The target was a putative recombination protein RecR from the Bacillus cereus group.

Target sequence: MTCTECTRKEIKTNVKKDELIFTNVPANICTVCNELNFNFRDQLIMEHYSKLERVNPGEIDFADVELAYKTMTIENLIVNSPLQ

Starting nanobody, numbered sequentially along the chain: QVQLVETGGGLVQPGGSLRLSCTASGFTGSNGQMNWVRQAPGKGLEWLSGISSSSSTTYYADSVKGRFTISRDNAKNTLYLQMNSLQPDDTAVYFCAKVDIYYTDGGIVDLRIIWGQGTQVTVSS

This is the structural model for those sequences.
């Protein structure tokens, strides 16, 4: 069985970064091989948020985080610049 | 340590083609998603394309859809970008990015982004 014939299902899942857990993160999963995919921009958002100076540990709803990041460009989201 | 190295950049005339490669070395978790991103002179980063770990799903930005094709060879730990119909505004440094997915107990995942150093593509008559 190859994943090229998969039907993908949209799900919400939890992502851990250090002592922070993002809840309700959009992902999709192949219903055959269970391969999990995330949107690249969402991953950059989580990376950027987790590096802010005073982030409290615990759970945070990703929907609230995404809303705060709605207008940020991919360039502004990159914590570790490829040019460094 | 995990490193990504891009190759295949260079000078090409408008309408030409190039194939970029990005090879991962070092030990990682499970195979993860891979992406191509570019930075044109004086501009910000632009996401171009992504591919799932199994190659079952590919994604393209509208700006490159139909001209660029992403693929990967997991046996060689190598990501490819075939670029056709290149135009001067495709001039940029092209980076690959790997997203490693680490599965933890209880259905929680940990994600890490690894960037390459980039390869220059110049489209000029």
């Amino acid at each position: 069985m190859t994943c090229t014939e998969c039907t993908r299902k949209e799900i919400k899942t939890n992502v851990k970064k250090d002592e922070l857990i993002f809840t309700n993160v959009p992902a999709n999963i192949c219903t055959v091989c269970n391969e999990l995919n995330f949107n690249f921009r969402d991953q950059l958002i989580m990376e950027h948020y987790s590096k802010l100076e005073r982030v409290n540990p615990g759970e945070i709803d990703f929907a609230d985080v995404e809303l705060a990041y709605k207008t940020m460009t991919i360039e502004n989201l990159i914590v570790n610049s490829p040019l460094q | 340590q995990v490193q990504l190295v891009e190759t295949g950049g260079g000078l090409v005339q408008p309408g030409g083609s190039l194939r970029l490669s990005c090879t991962a070395s070092g030990f990682t978790g499970s195979n993860g998603q891979m992406n191509w991103v570019r930075q044109a002179p004086g501009k910000g980063l632009e996401w171009l394309s992504g591919i799932s770990s199994s190659s079952s799903t590919t994604y393209y930005a509208d700006s490159v859809k139909g001209r660029f094709t992403i693929s990967r060879d997991n046996a060689k730990n190598t990501l490819y970008l075939q670029m056709n119909s290149l135009q001067p505004d495709d001039t940029a440094v092209y980076f690959c990015a790997k997203v490693d997915i680490y599965y933890t107990d209880g259905g929680i995942v940990d994600l890490r982004i690894i960037w390459g150093q980039g390869t220059q593509v110049t489209v000029s008559s």

All structures and binding effects described here, however plausible, were computed rather than measured.

The first design, with glycine in place of Ser53 and arginine in place of Tyr59 in CDR2, was predicted to enhance affinity. Gly53 kept the backbone hydrogen bond to the target's Glu35 but gave up the side-chain one, while position 59 only grazed the target before and after. These contacts did not explain the gain. The design became the baseline.

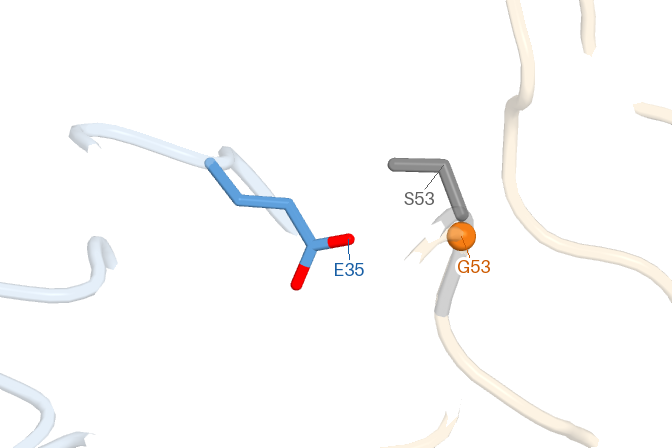
Glycine in place of Ser53 beside target Glu35, with the old side chain gray, the new orange and target residues blue. Here and below, any dashes link polar atoms that lie close in one sampled model; the description keeps to bonds found in a majority of the models.

With arginine in place of Ser52 and aspartate in place of Ala97, predicted binding weakened drastically, and no reliable pose emerged. Ser52 in CDR2 had brushed the target's Glu35 and Asn37, and Ala97 in CDR3 had rested on its Phe40. Crowding or a buried charge could have been responsible.

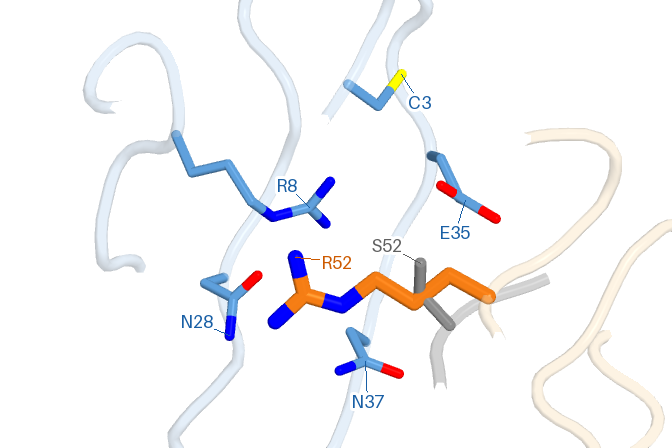
Arginine in place of Ser52, with target Cys3, Arg8, Asn28, Glu35 and Asn37.

Glutamate in place of Gln33 in CDR1 and serine in place of Val99 in CDR3 left the modelled hold neither tighter nor looser. Glu33 lost packing and hydrogen bonds, including those to the target's Phe38 backbone and Gln43. Ser99 traded packing against Gln43 for a hydrogen bond, perhaps compensating. Neither was kept.

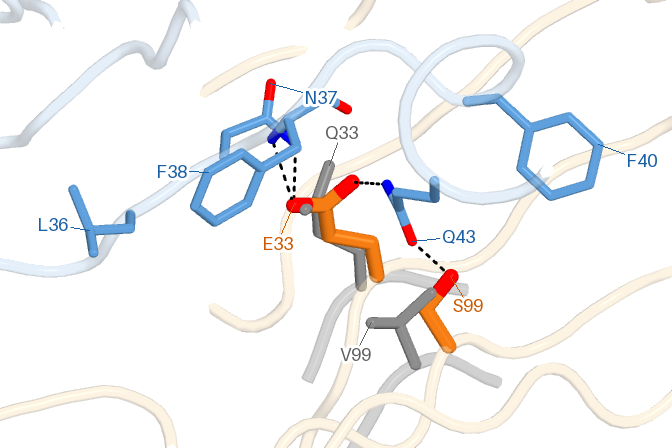
Glutamate in place of Gln33 and serine in place of Val99, near target Asn37, Phe38 and Gln43.

Carrying phenylalanine in place of Asn35, alanine in place of Ser54 and threonine in place of Asp110, the binder matched the baseline in predicted affinity. Phe35 lay against the target's Phe40 as asparagine had, Ala54 kept the backbone bond to its Glu35 despite losing the hydroxyl, and position 110 remained peripheral. The baseline stood.

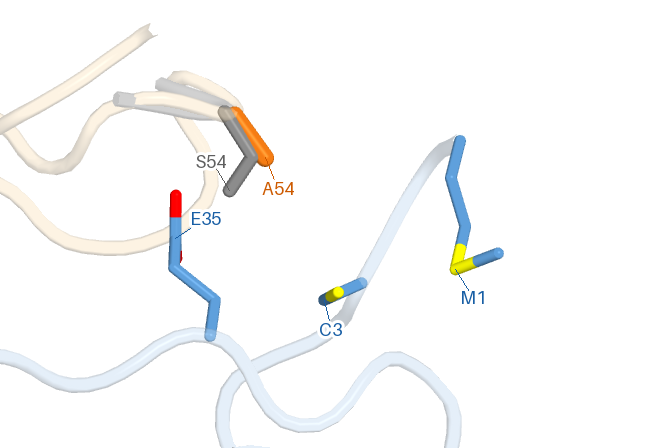
Alanine in place of Ser54, with target Met1, Cys3 and Glu35.

Tyrosine in place of Arg59 and threonine in place of Ile108 were together computed to be affinity-neutral, and were not retained. Tyr59 made only glancing contact. In CDR3, Thr108, branched like isoleucine, preserved packing against the target's Asn14 and Lys16 and added Val15.

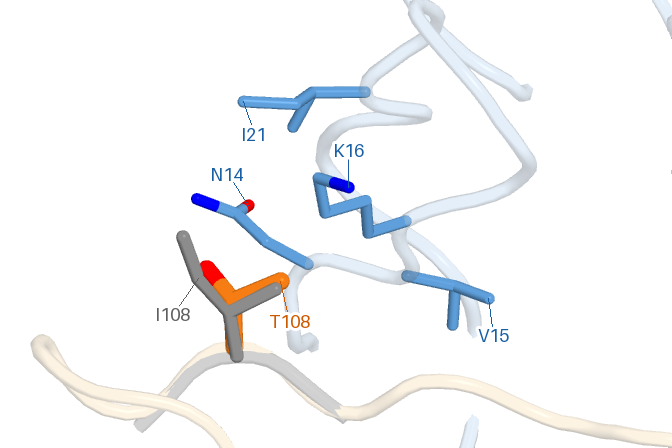
Threonine in place of Ile108, with target Asn14, Val15, Lys16 and Ile21.

With serine in place of Gly107 and isoleucine in place of Val109, predicted binding held steady. Val109 had paired backbone to backbone with Asn14 and Lys16 on a target strand while packing against Val15 and Phe38. Isoleucine kept the Lys16 bond and Phe38 contact and reached Leu36, while Ser107 lost a backbone bond to the target's Thr13. Neither was carried forward.

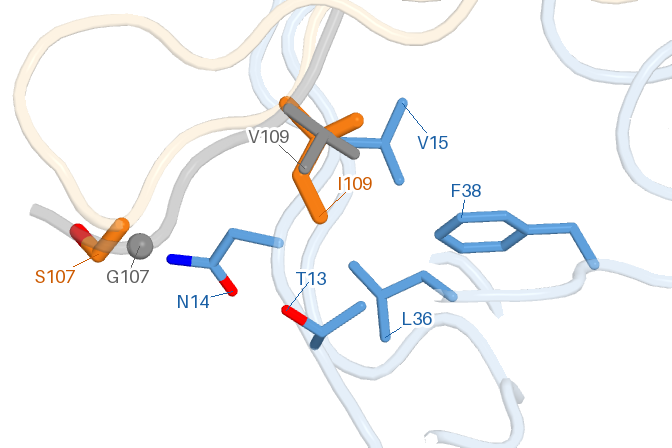
Isoleucine in place of Val109 and serine in place of Gly107, near target Thr13, Val15, Leu36 and Phe38.

Next came tyrosine in place of Asn31, methionine in place of Ser56 and glutamine in place of Val109, and the modelled hold loosened. Position 31 stayed unengaged, while Met56 exchanged a hydrogen bond to the target's Arg8 for contact with Cys3 and Cys6. Gln109 kept both backbone bonds but left the target's Val15 and Phe38 for Leu36, suggesting that an amide suited this nonpolar patch poorly.

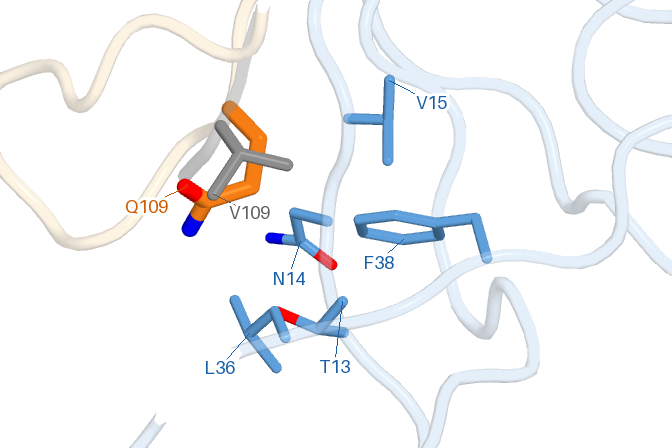
Glutamine in place of Val109, near target Asn14, Val15, Leu36 and Phe38.

With histidine in place of Gly53 and glutamate in place of Val109, the binder was predicted to underperform the baseline. His53 retained the backbone bond to the target's Glu35. Glu109 lost the target's Asn14, Val15 and Phe38, and the binder's Leu111 also came off Phe38. Polarity at 109 was again a plausible cause, though not isolated.

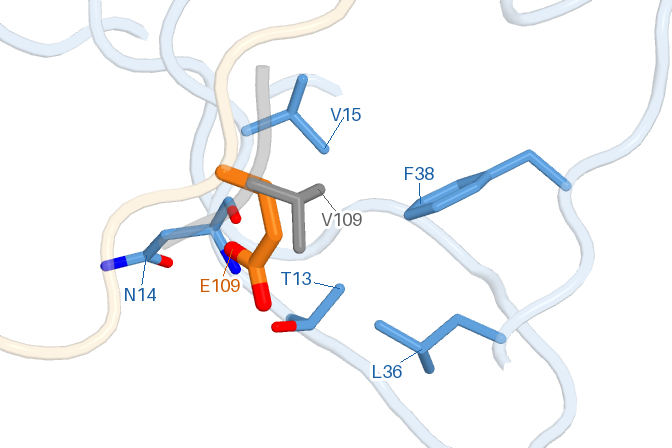
Glutamate in place of Val109, near target Asn14, Val15, Leu36 and Phe38.

Phenylalanine in place of Ser56 and leucine in place of Ile101 were computed to reduce affinity. The ring spread across the target's Cys3 through Cys6, and Leu101 settled against its Leu36 and Phe38. The added packing apparently did not make up for losing the serine's bond to target Arg8 and Val109's contact with target Val15.

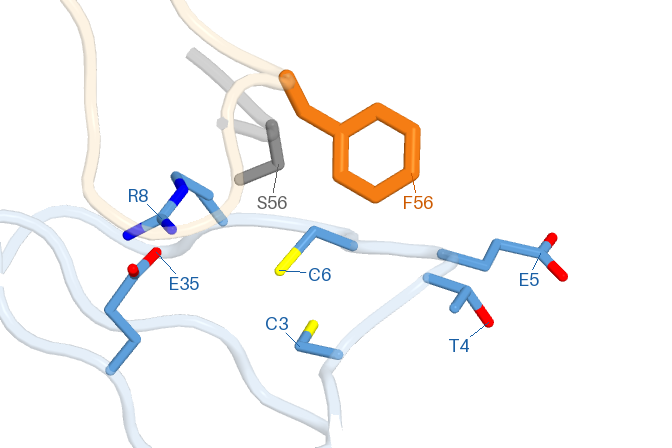
Phenylalanine in place of Ser56, with target Cys3 through Cys6, Arg8 and Glu35.

With valine in place of Asn31, isoleucine in place of Gln33 and histidine in place of Arg59, predicted binding weakened sharply. Of the original three, only Gln33 had been well engaged, with the target's Asn37, Phe38 and Gln43. The new complex was too uncertain to reveal a cause.

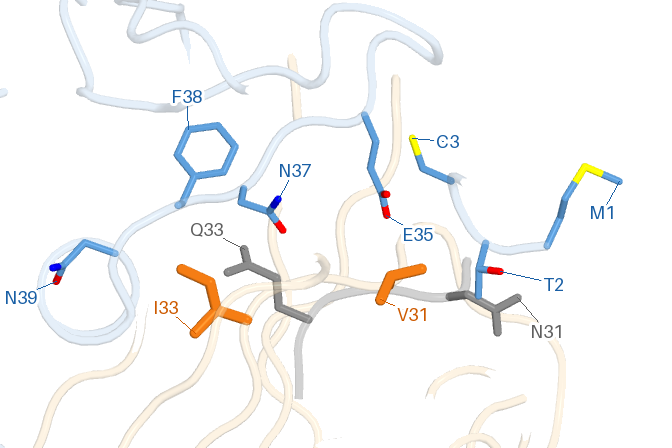
Isoleucine in place of Gln33 and valine in place of Asn31, near target Glu35, Asn37, Phe38 and Asn39.

Tryptophan in place of both Asn35 and Ser52 gave a looser modelled hold. Trp35 reached the target's Leu44 as well as Phe40, and Trp52 pressed against its Asn37. However, the binder's Gln33 lost its packing and framework Leu45 left the target's Glu75, as though the large rings had displaced the binder.

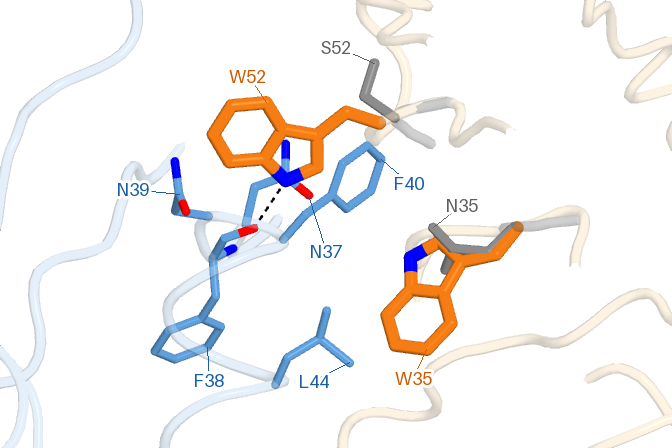
Tryptophan in place of Ser52 and Asn35 near target Asn37, Phe40 and Leu44, with the old binder laid onto the new pose.

Carrying glycine in place of Ser55, tyrosine in place of Arg59 and leucine in place of Thr104, the binder outperformed the baseline in predicted affinity. Thr104 in CDR3 had lacked a stable contact, whereas leucine lay against the target's Lys16, whose long aliphatic stem can accommodate a nonpolar partner. That seemed the likeliest contribution, since Gly55 and Tyr59 made little or no contact, although Ser56 also switched its bond from the target's Arg8 to its Cys3 backbone. All three substitutions entered the baseline.

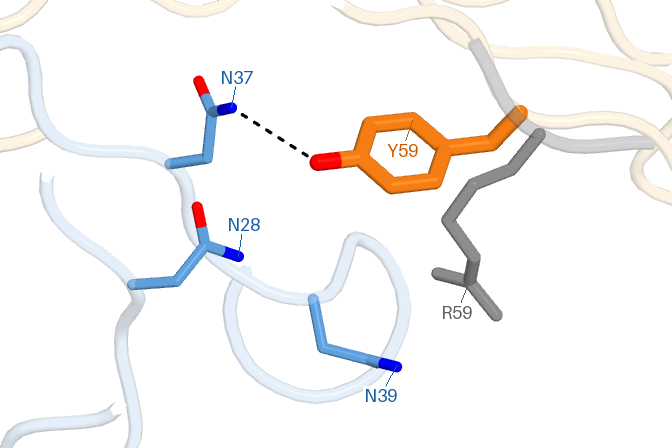
Tyrosine in place of Arg59, with target Asn28, Asn37 and Asn39.

Threonine in place of Val99 and glutamate in place of Asp105 were predicted to enhance affinity, and both were kept. Threonine, nearly valine's shape, retained packing against the target's helical Gln43 and added a hydrogen bond, whereas serine had supplied only the bond. The binder's Ile101 and Ile113 also gained contact with target Phe38 and Phe40, respectively. Position 105 had no lasting contact, so Thr99 was the more probable contributor.

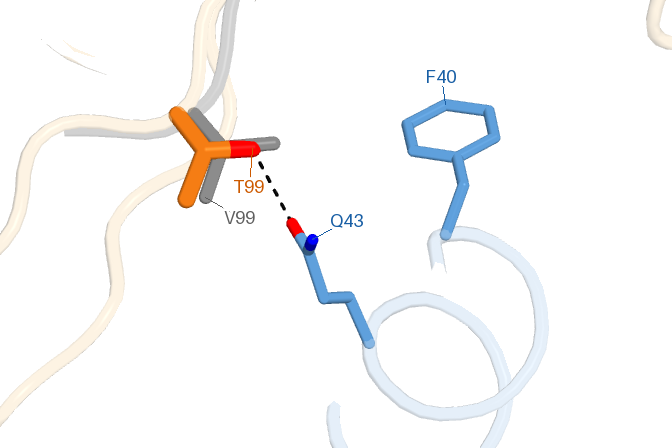
Threonine in place of Val99, with target Phe40 and Gln43.

With tyrosine in place of Gln33, arginine in place of Gly53 and tyrosine in place of Thr57, predicted binding weakened. Both tyrosines engaged the target's Arg8, and Arg53 kept its backbone bond. Yet position 33 no longer bonded to the target's Phe38 backbone, and Ser54 lost both bonds to target Glu35, possibly because the added bulk shifted CDR2.

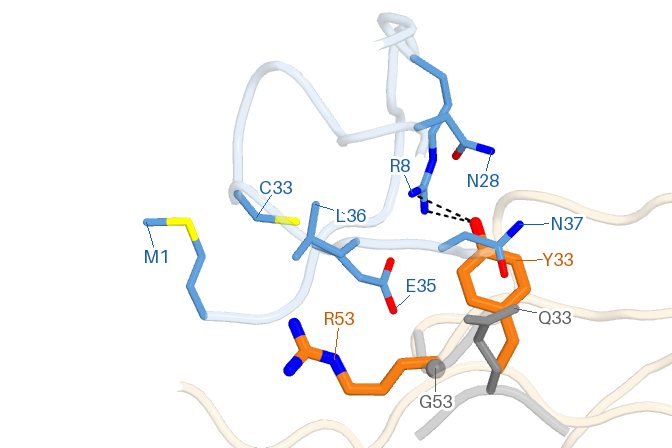
Tyrosine in place of Gln33 and arginine in place of Gly53, near target Arg8, Glu35 and Asn37.

Isoleucine in place of Gln33 and leucine in place of Tyr103 left the modelled hold about the same, and the baseline stood. Ile33 replaced the bond to the target's Phe38 with packing, while Leu103 largely withdrew from its Leu36. Isoleucine at 33 was thus tolerable here, and probably did not alone explain the earlier sharp loss.

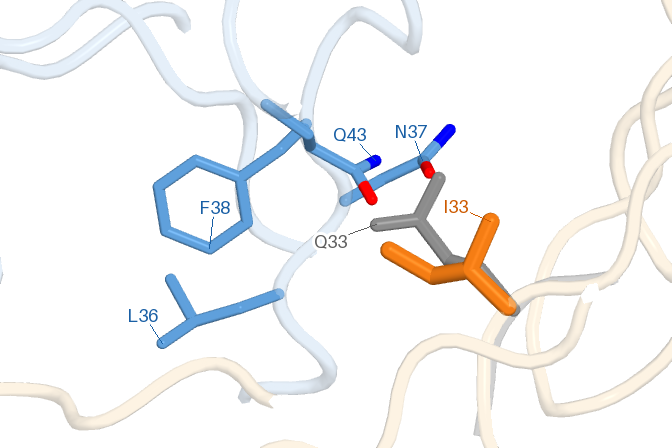
Isoleucine in place of Gln33, with target Leu36, Asn37, Phe38 and Gln43.

With asparagine in place of Ser54 and tryptophan in place of Leu104, the binder was predicted to match the baseline. Asn54 kept the backbone bond to the target's Glu35 without the side-chain one, and Trp104 covered its Lys16 as leucine had. Neither was adopted.

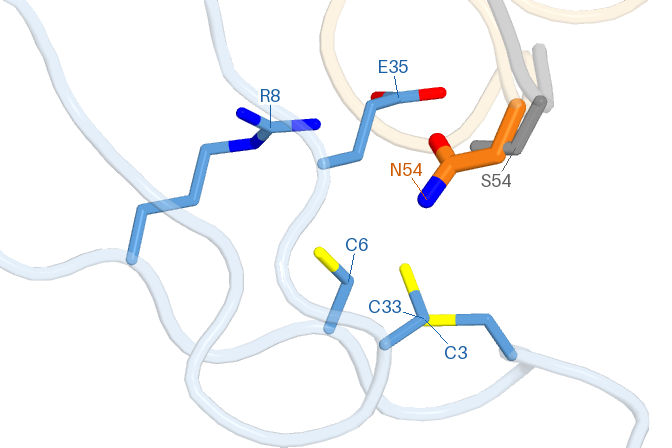
Asparagine in place of Ser54, near target Cys3, Arg8 and Glu35.

Phenylalanine in place of both Ile101 and Ile113, with histidine in place of Ile108, was computed to reduce affinity. Phe101 lost the target's Leu36, His108 gained a bond to its Asn14 but left Lys16, and Phe113 exchanged its Gln43 for Leu44. The binder's Trp47, Ala97 and Val109 also lost contacts, suggesting that rings fitted this surface less well than branched chains.

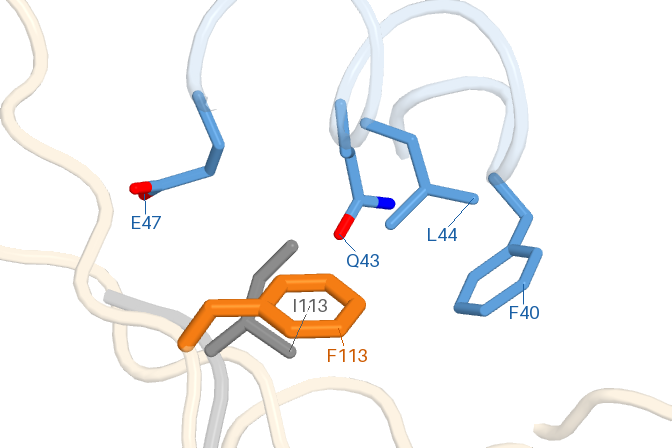
Phenylalanine in place of Ile113, with target Phe40, Gln43, Leu44 and Glu47.

The best design overall differed from the start by Gly53, Gly55, Thr99, Leu104 and Glu105. It was predicted to bind far better, with a confidently modelled interface.

Final sequence: QVQLVETGGGLVQPGGSLRLSCTASGFTGSNGQMNWVRQAPGKGLEWLSGISGSGSTTYYADSVKGRFTISRDNAKNTLYLQMNSLQPDDTAVYFCAKTDIYYLEGGIVDLRIIWGQGTQVTVSS

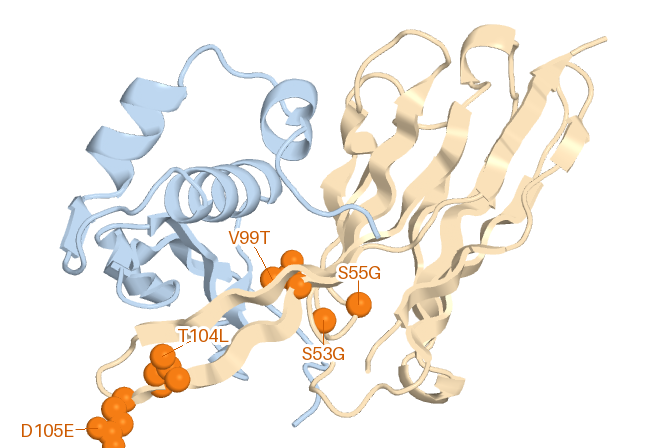
The whole final complex, with the target pale blue, the binder pale orange and side chains that differ from the start as orange spheres.

The predictions favored a largely aliphatic CDR3. Leu104 and Ile108 lay against the target's Lys16, Val109 paired with that strand's backbone, and Ile101, Val109 and Leu111 surrounded its Phe38. The binder's Asn35, Trp47, Ala97, Ile113 and Trp115 enclosed target Phe40, while framework Leu45 and Trp115 met target Ile78. The favored polar contacts came from threonine at 99 to target Gln43 and from the backbone at 53 and 54 to target Glu35, where the serine hydroxyls appeared dispensable. Designs fared worse with a polar or charged residue at 109, a charge at 97, bulk at 52 or 56, or several rings replacing the CDR3 isoleucines, though each of these cautions rested on substitutions made in combination.